The target is an anti-sigma factor antagonist from a Verrucomicrobiota bacterium, possibly a single domain of it: MQIIVKKKDPAIILSIHGHFNAGDAPEFERIFNQHLDAGERRFVLNMAELTLINSAGLCSILATAKKIKERDGNLVVCALQGEALKVFEISGFTALFSLYPTEAAALKQV

The starting binder is a nanobody, numbered sequentially rather than by an antibody scheme: DVQLVESGGGLVQPGGSLRLSCAASESIRSFLFMAWYRQGPGEQRELVAVILLDGDTFYADSVKGRFTISRDNAKNMVYLLMSNLRPEDTAVYYCNRGPNGPWGQGTQVTVSS

Modelled complex:
Amino acid sequence: MQIIVKKKDPAIILSIHGHFNAGDAPEFERIFNQHLDAGERRFVLNMAELTLINSAGLCSILATAKKIKERDGNLVVCALQGEALKVFEISGFTALFSLYPTEAAALKQV
Amino acid sequence: DVQLVESGGGLVQPGGSLRLSCAASESIRSFLFMAWYRQGPGEQRELVAVILLDGDTFYADSVKGRFTISRDNAKNMVYLLMSNLRPEDTAVYYCNRGPNGPWGQGTQVTVSS
Repeated sequence: MQIIVKKKDPAIILSIHGHFNAGDAPEFERIFNQHLDAGERRFVLNMAELTLINSAGLCSILATAKKIKERDGNLVVCALQGEALKVFEISGFTALFSLYPTEAAALKQV
Repeated sequence: DVQLVESGGGLVQPGGSLRLSCAASESIRSFLFMAWYRQGPGEQRELVAVILLDGDTFYADSVKGRFTISRDNAKNMVYLLMSNLRPEDTAVYYCNRGPNGPWGQGTQVTVSS
């Protein structure tokens, strides 16, 4: 898993590339905590390059979204596709997130 | 290989309460999450509530503020406390630990005036 971070004021965009498994959760959570501690509150999670995710990845994203909300922030998700989208749909977790088809749409709502 | 058995459903009037139970054949401490799902007449199965291993809870908007998911690790039990029930909550309720596992028979909840 690789995470690319871009700032688009007032939001921060995190793009996930590759596979999100249990071993990747600590780095994902660490990066978000660093930006939260630095005062960022508007987060876009771009999933366009996410190819696979399992239950550990889903739980990690959900827990992170809760931490952001507890700090009066917001996390939105965009560009979910392919096998990763199927995992979100089968689990029903799509109902727990603010999902948008594109990064541009997500930025308008974050 | 994990068996999950739902119980506690029944017929209830609008505004009533029910507590659903989910008994697991294995220790639920080994699961990353437990969830309740429901399927109404002619509808697709939908997520209702999730509880993570650390105890964090999440709810579908339709039940937020009315339903409470909880777990008892010592008893290998997961619960769904349903309050202020509405006719729209009529469904078969299922517990599950992941999207790929086999589904049990569920427990029927009927909310009727």

The site is a largely helical patch of the target, with a nonpolar surface around Cys59, Leu62, Phe93 and Leu96, bordered by Ser55, Ile90, Ser91 and the positively charged Lys66. The binder meets it with all three binding loops (CDR1, CDR2 and CDR3) and part of its framework. All structures and effects here come from a prediction model and may not reflect real binding. Each step makes replacements in the parent, the best design so far, and is compared with it.

Step 1. Does changing aspartate 56 to tryptophan strengthen the binder's hold on the target? This CDR2 aspartate forms a salt bridge with the target's Lys66.

Result: No, predicted binding gets weaker, and the parent stays. The model cannot place the variant reliably. Trading the lysine's negative partner for a bulky neutral ring is the likely cause.

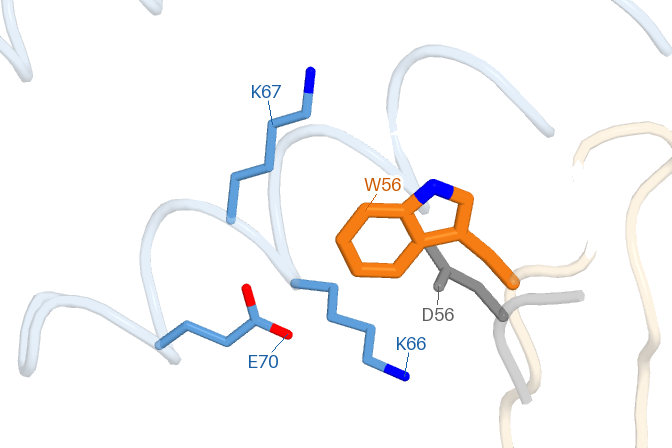
Aspartate 56 to tryptophan near the target's Lys66, Lys67 and Glu70, with the old side chain gray, the new one orange and target residues blue. In every panel, a dashed line is a polar contact in that particular model; the text counts only contacts that most of the models share.

Step 2. Suppose serine 30 is changed to arginine and leucine 32 to asparagine, both in CDR1. What happens to binding? Ser30 has no stable contact, while Leu32 rests against the target's Ser55 and Ala56.

Result: It likely improves, and this variant becomes the parent. Asn32 keeps those contacts and adds a hydrogen bond to Ser55, which the binder's Phe33 now also touches. Arg30 makes no lasting contact. An amide plausibly suits the serine hydroxyl better than leucine does, though neither replacement is tested alone.

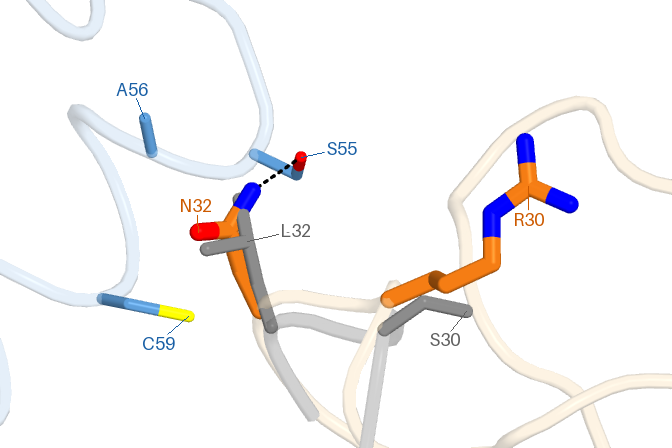
Serine 30 to arginine and leucine 32 to asparagine, with the target's Ser55, Ala56 and Cys59.

Step 3. Should we expect changing phenylalanine 33 to methionine and asparagine 100 to phenylalanine to leave binding intact? Phe33 in CDR1 lies against the target's Ser55, Cys59 and Phe93, and Asn100 in CDR3 grazes its Ile90.

Result: Predicted binding changes greatly for the worse. Met33 keeps the same partners, and Phe100 reaches the target's Asn54, Ser55, Leu58 and Val87. However, the binder's Asn32 no longer packs against Ser55, nor its Val50 against Phe93. The new side chains may unsettle the surrounding fit.

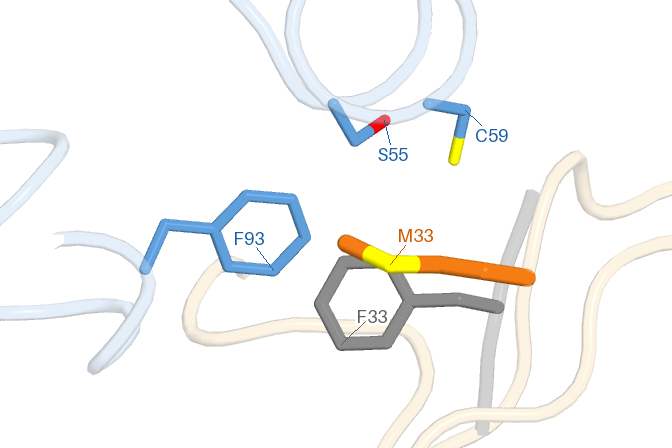
Phenylalanine 33 to methionine, with the target's Ser55, Cys59 and Phe93.

Step 4. Does changing aspartate 56 to tryptophan strengthen binding in the current parent? Asp56 still pairs with the target's Lys66.

Result: No, modelled binding gets much weaker, again without a trustworthy placement. The altered CDR1 apparently cannot make up for removing the charge.

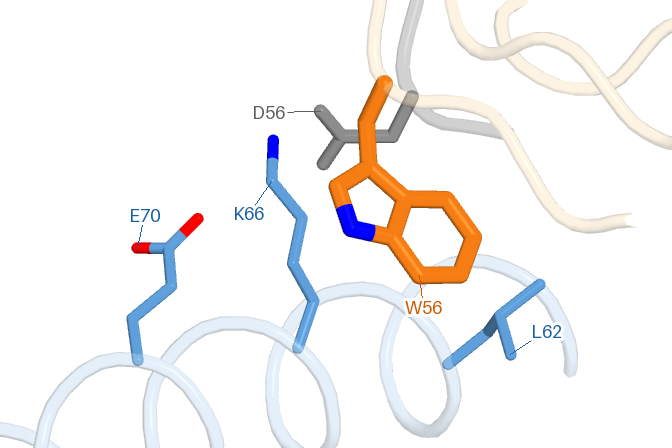
Aspartate 56 to tryptophan, with the target's Leu62, Lys66 and Glu70.

Step 5. Does changing leucine 52 to tyrosine and phenylalanine 58 to leucine tighten the binder's hold? Both are in CDR2, where Leu52 touches the target's Cys59 and Phe58 covers its Leu62, Lys66 and Leu96.

Result: No, the predicted hold is far weaker, and the binder's position becomes uncertain. One nonpolar contact may be crowded and the other underfilled, but this pair cannot separate the effects.

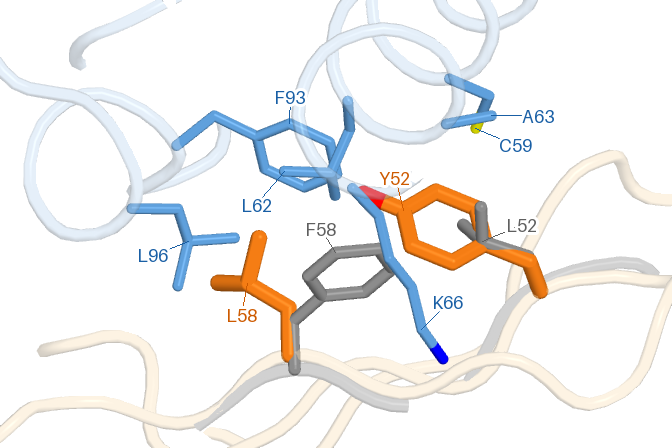
Leucine 52 to tyrosine and phenylalanine 58 to leucine, overlaid on the parent's pose near the target's Cys59, Leu62, Lys66 and Leu96.

Step 6. Suppose only leucine 52, the partner of the target's Cys59, is changed to phenylalanine. What happens to binding?

Result: It probably weakens sharply, with no dependable binding arrangement. Both side chains are hydrophobic, so shape seems to matter: a rigid ring may not fit against this helix.

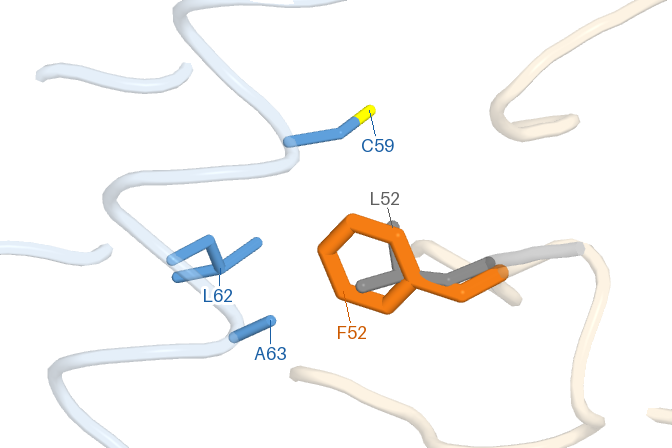
Leucine 52 to phenylalanine, overlaid on the parent's pose beside the target's Cys59, Leu62 and Ala63.

Step 7. Should we expect changing phenylalanine 33 to leucine and threonine 57 to glycine to alter binding? Phe33 spans the target's Ser55, Cys59 and Phe93, while Thr57 in CDR2 only brushes its Lys66.

Result: Yes, for the worse in the prediction. Leu33 keeps Cys59 and Phe93 but misses Ser55, and the binder's Asn32 also stops packing there. Gly57 has no stable contact. Leucine may fill the space less well, and glycine may loosen the loop.

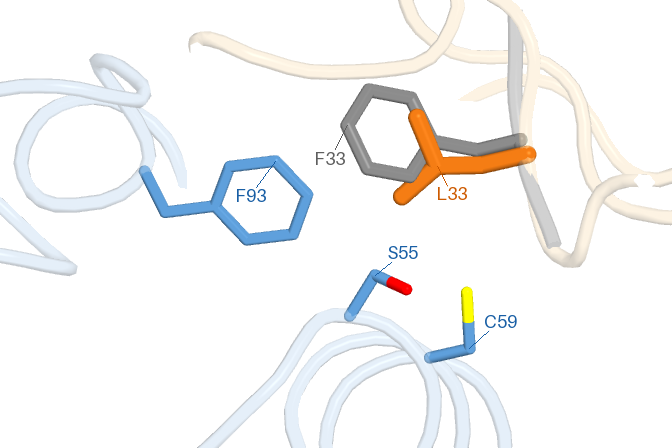
Phenylalanine 33 to leucine, with the target's Ser55, Cys59 and Phe93.

Step 8. Does changing phenylalanine 33 to isoleucine and leucine 52 to tyrosine strengthen binding? Both original residues touch the target's Cys59.

Result: No, predicted binding gets far weaker, and the model settles on no clear placement. Reshaping both neighbors of the cysteine probably spoils the packing around it.

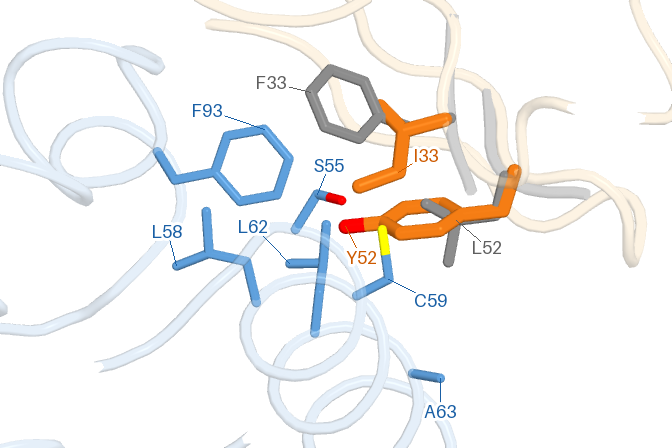
Phenylalanine 33 to isoleucine and leucine 52 to tyrosine, overlaid on the parent's pose near the target's Ser55, Cys59, Leu62 and Phe93.

Step 9. Does changing phenylalanine 58 to serine and proline 99 to leucine strengthen the binder's hold? Phe58 covers the target's Leu62, Lys66 and Leu96, and Pro99 in CDR3 sits against its Ile90 and Ser91.

Result: No, the modelled hold gets weaker. Ser58 keeps only the two leucines, while Leu99 meets the target's Asn54, Ser55, Val87 and Ser91. The backbone of the binder's Thr57 gains a hydrogen bond to Lys66, but Asp56 loses its salt bridge. The Phe58 ring may help hold that lysine in place.

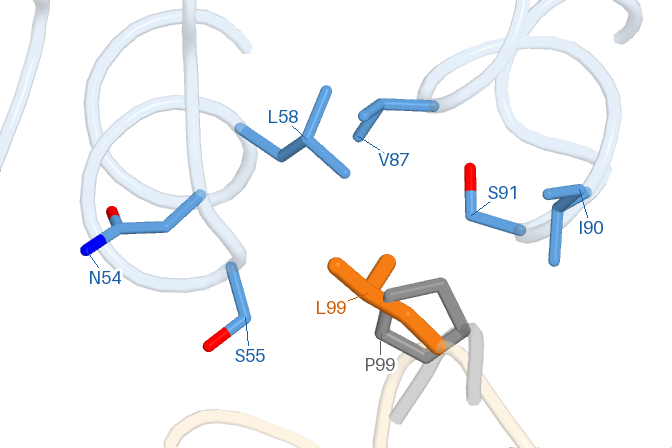
Proline 99 to leucine, with the target's Asn54, Ser55, Val87, Ile90 and Ser91.

Step 10. Suppose phenylalanine 58, which lies on the target's Leu62, Lys66 and Leu96, is changed to tryptophan. What happens to binding?

Result: It probably weakens greatly, and the predicted arrangement is unreliable. Aromatic character seems insufficient, perhaps because the double ring is too large.

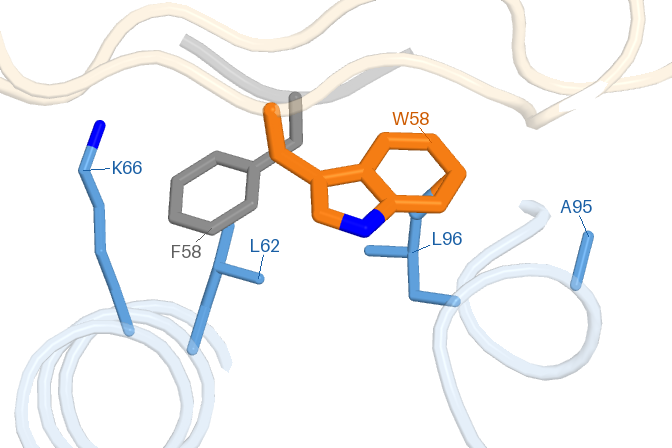
Phenylalanine 58 to tryptophan, with the target's Leu62, Lys66, Ala95 and Leu96.

Step 11. Should we expect changing tyrosine 59 to phenylalanine to leave binding intact? This CDR2 residue makes only glancing contact with the target's Leu96.

Result: Yes, predicted binding is about the same, and the parent is kept. Phe59 grazes Leu96 just as lightly, so the hydroxyl seems to contribute little.

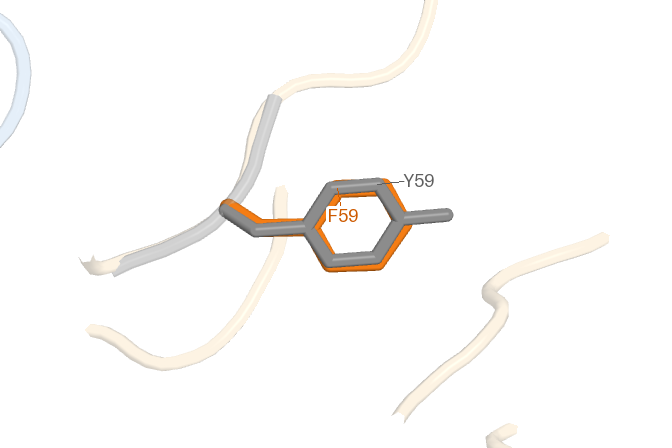
Tyrosine 59 to phenylalanine, with no target residue near enough to draw.

Step 12. Does changing phenylalanine 58 to leucine, on its own, strengthen binding? The ring's partners remain the target's Leu62, Lys66 and Leu96.

Result: No, predicted binding gets much weaker, with the placement in doubt. Since leucine and tryptophan each fare badly alone, the surface appears to favor phenylalanine's size and flat shape. The contacts do not explain why the serine variant in step 9 suffers less.

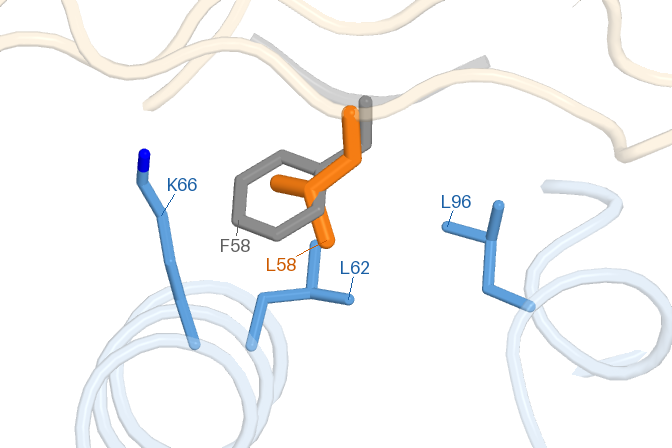
Phenylalanine 58 to leucine, with the target's Leu62, Lys66 and Leu96.

Step 13. Does changing phenylalanine 33 to valine tighten the binder's hold? The ring touches the target's Ser55, Cys59 and Phe93.

Result: No, the computed hold is far weaker, and no convincing complex emerges. Valine is probably too short to span these residues. Methionine and leucine, in their paired steps, still reach Cys59 and Phe93, but those variants also trail the parent.

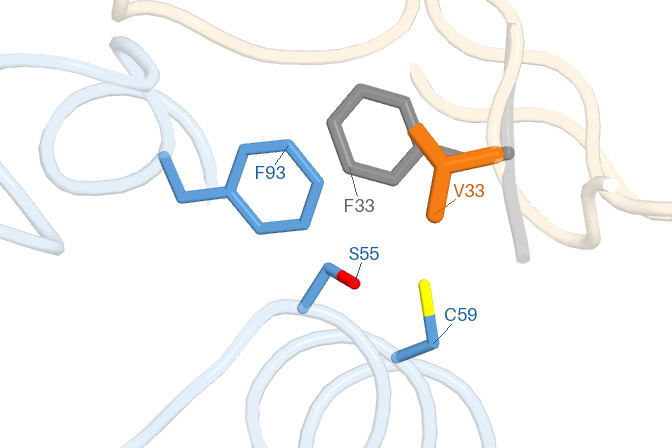
Phenylalanine 33 to valine, overlaid on the parent's pose beside the target's Ser55, Cys59 and Phe93.

Step 14. Suppose leucine 52 is changed to proline and aspartate 56 to threonine. What happens to binding? Leu52 touches the target's Cys59, and Asp56 pairs with its Lys66.

Result: It probably weakens. Pro52 has no consistent contact, and Thr56 touches Lys66 but cannot form a salt bridge. Either loss could account for the decline.

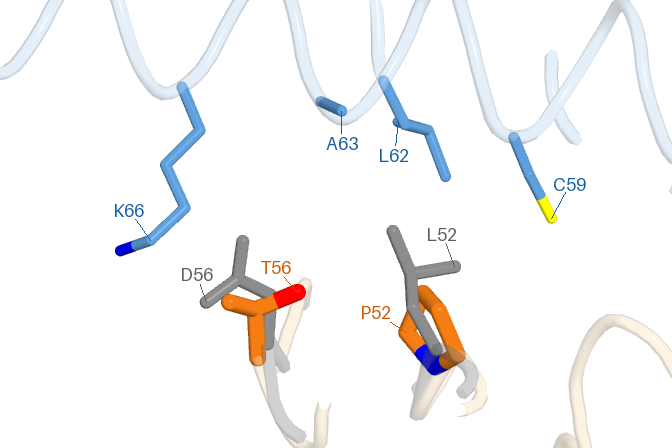
Leucine 52 to proline and aspartate 56 to threonine, with the target's Cys59, Leu62, Ala63 and Lys66.

Step 15. Should we expect changing leucine 52 to glutamine and aspartate 56 to tyrosine to alter binding? The original residues again meet the target's Cys59 and Lys66, respectively.

Result: Yes, much for the worse in the model, which cannot position the variant with confidence. Making a nonpolar contact polar while removing the lysine's counter-charge probably suits neither spot.

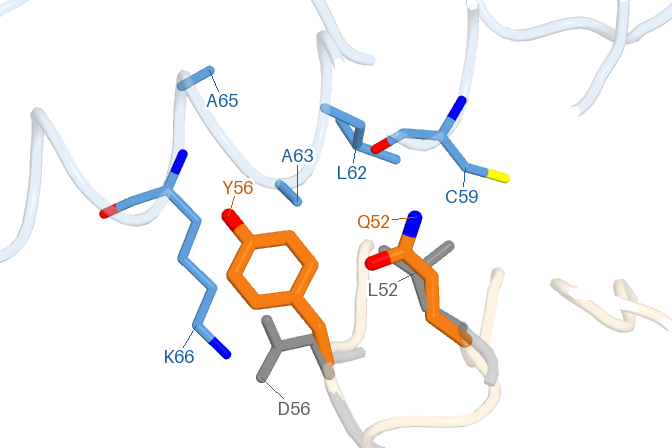
Leucine 52 to glutamine and aspartate 56 to tyrosine, overlaid on the parent's pose near the target's Cys59, Ala63 and Lys66.

Step 16. Does changing asparagine 32 to threonine and phenylalanine 58 to valine strengthen binding? Asn32 hydrogen-bonds to the target's Ser55 and touches its Ala56, while Phe58 covers its Leu62, Lys66 and Leu96.

Result: No, predicted binding gets far weaker, and the arrangement is uncertain. Given step 12, losing the ring could be enough, so this says little about threonine.

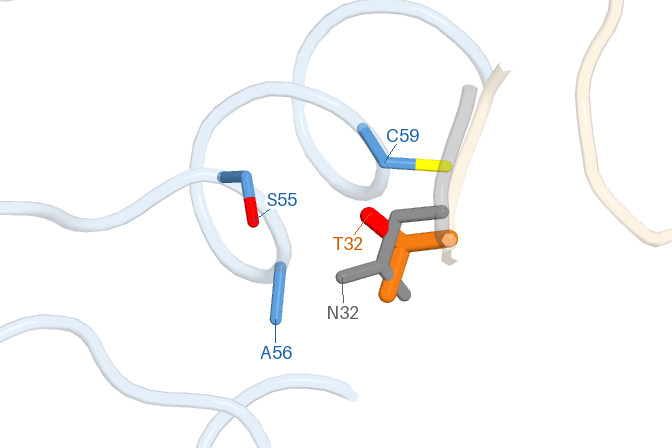
Asparagine 32 to threonine, with the target's Ser55, Ala56 and Cys59.

Step 17. Does changing proline 99 to glutamine strengthen the binder's hold? The proline rests against the target's Ile90 and Ser91.

Result: Yes, predicted binding is much stronger, and this variant becomes the parent. Gln99 only skims Ile90, but the binder's Asn100 now packs against it. Removing proline's backbone constraint may let CDR3 settle better, although the contacts hardly explain so large a gain. Leucine also removes that constraint in step 9, where the replacement at 58 could mask any benefit.

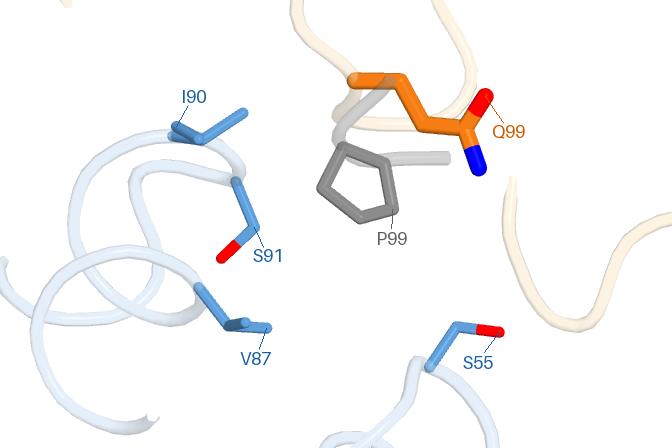
Proline 99 to glutamine, with the target's Ser55, Val87, Ile90 and Ser91.

Step 18. Suppose glycine 98 is changed to aspartate and glycine 101 to alanine, both in CDR3. What happens to binding? Gly98 brushes the target's Ile90 and Ser91, and Gly101 has no stable contact.

Result: Probably little change, so the parent stays. Asp98 touches and hydrogen-bonds to the target's Ser55, while Ala101 adds no contact. The binder's Asn100 stops packing against Ile90, so gain and loss may cancel.

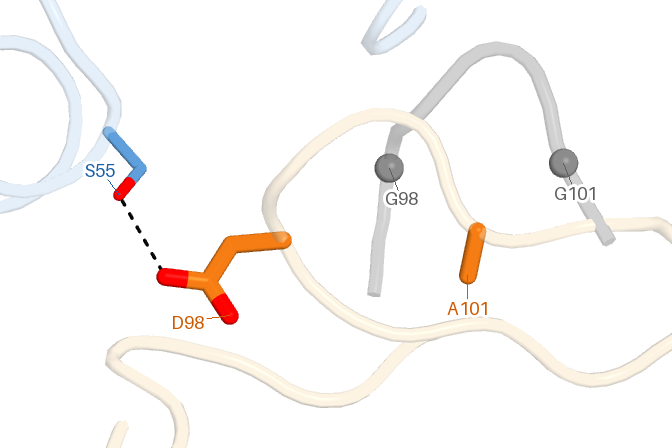
Glycine 98 to aspartate and glycine 101 to alanine near the target's Ser55, with the parent overlaid on the variant's pose.

Step 19. Should we expect changing valine 50 to arginine and leucine 52 to tyrosine to leave binding intact? These CDR2 residues touch the target's Phe93 and Cys59, respectively.

Result: Predicted binding changes greatly for the worse, with no reliable placement. A long, charged arginine probably suits the nonpolar surface poorly, but the ring at 52 could be enough, as step 6 suggests.

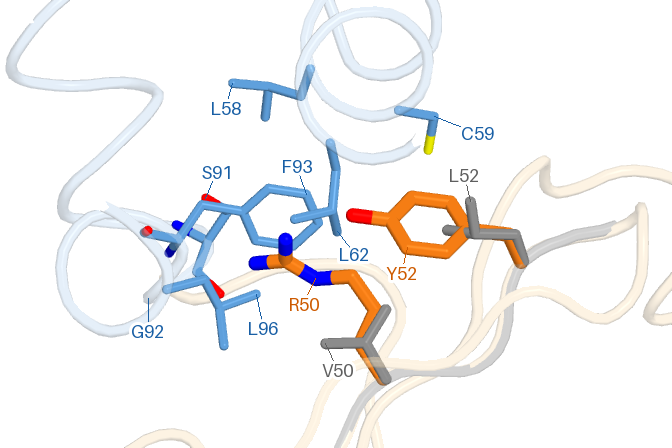
Valine 50 to arginine and leucine 52 to tyrosine, overlaid on the parent's pose near the target's Cys59, Leu62, Phe93 and Leu96.

The best design comes from step 17 and carries serine 30 to arginine, leucine 32 to asparagine and proline 99 to glutamine. Its interface is modelled with confidence, and it is predicted to bind far better than the starting binder.

Final sequence: DVQLVESGGGLVQPGGSLRLSCAASESIRRFNFMAWYRQGPGEQRELVAVILLDGDTFYADSVKGRFTISRDNAKNMVYLLMSNLRPEDTAVYYCNRGQNGPWGQGTQVTVSS

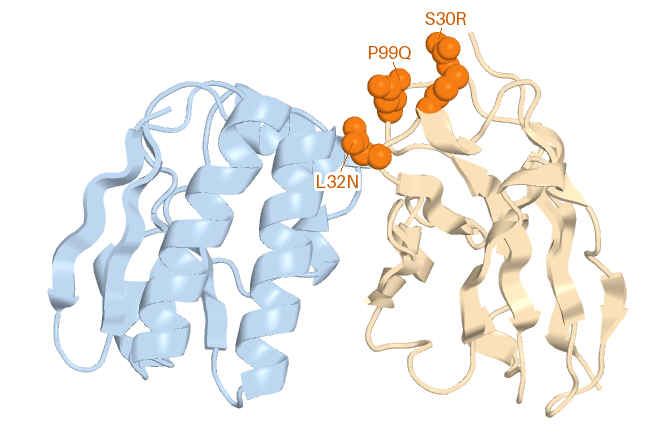
The whole final complex, with the target pale blue, the binder pale orange and side chains that differ from the start as orange spheres.

For this target, the predictions favor a closely fitted nonpolar center. The binder's Phe33 spans the target's Ser55, Cys59 and Phe93, its Leu52 meets Cys59, its Val50 meets Phe93, and its Phe58 covers Leu62, Lys66 and Leu96. Two framework residues, never varied here, add support: Leu47 against the target's Gly92 and Leu96, and Tyr37 with a hydrogen bond to the backbone of its Ser91.

Around that center they favor polar partners: a negative charge at binder position 56 for the target's Lys66, and asparagine at 32 for its Ser55, a replacement seen only alongside Arg30. In CDR3 they favor glutamine over proline at 99, with Asn100 against the target's Ile90. They argue against smaller side chains at 33, rings at 52, larger or smaller side chains at 58, and removing the charge at 56. New contacts seem to offer little when they displace existing ones.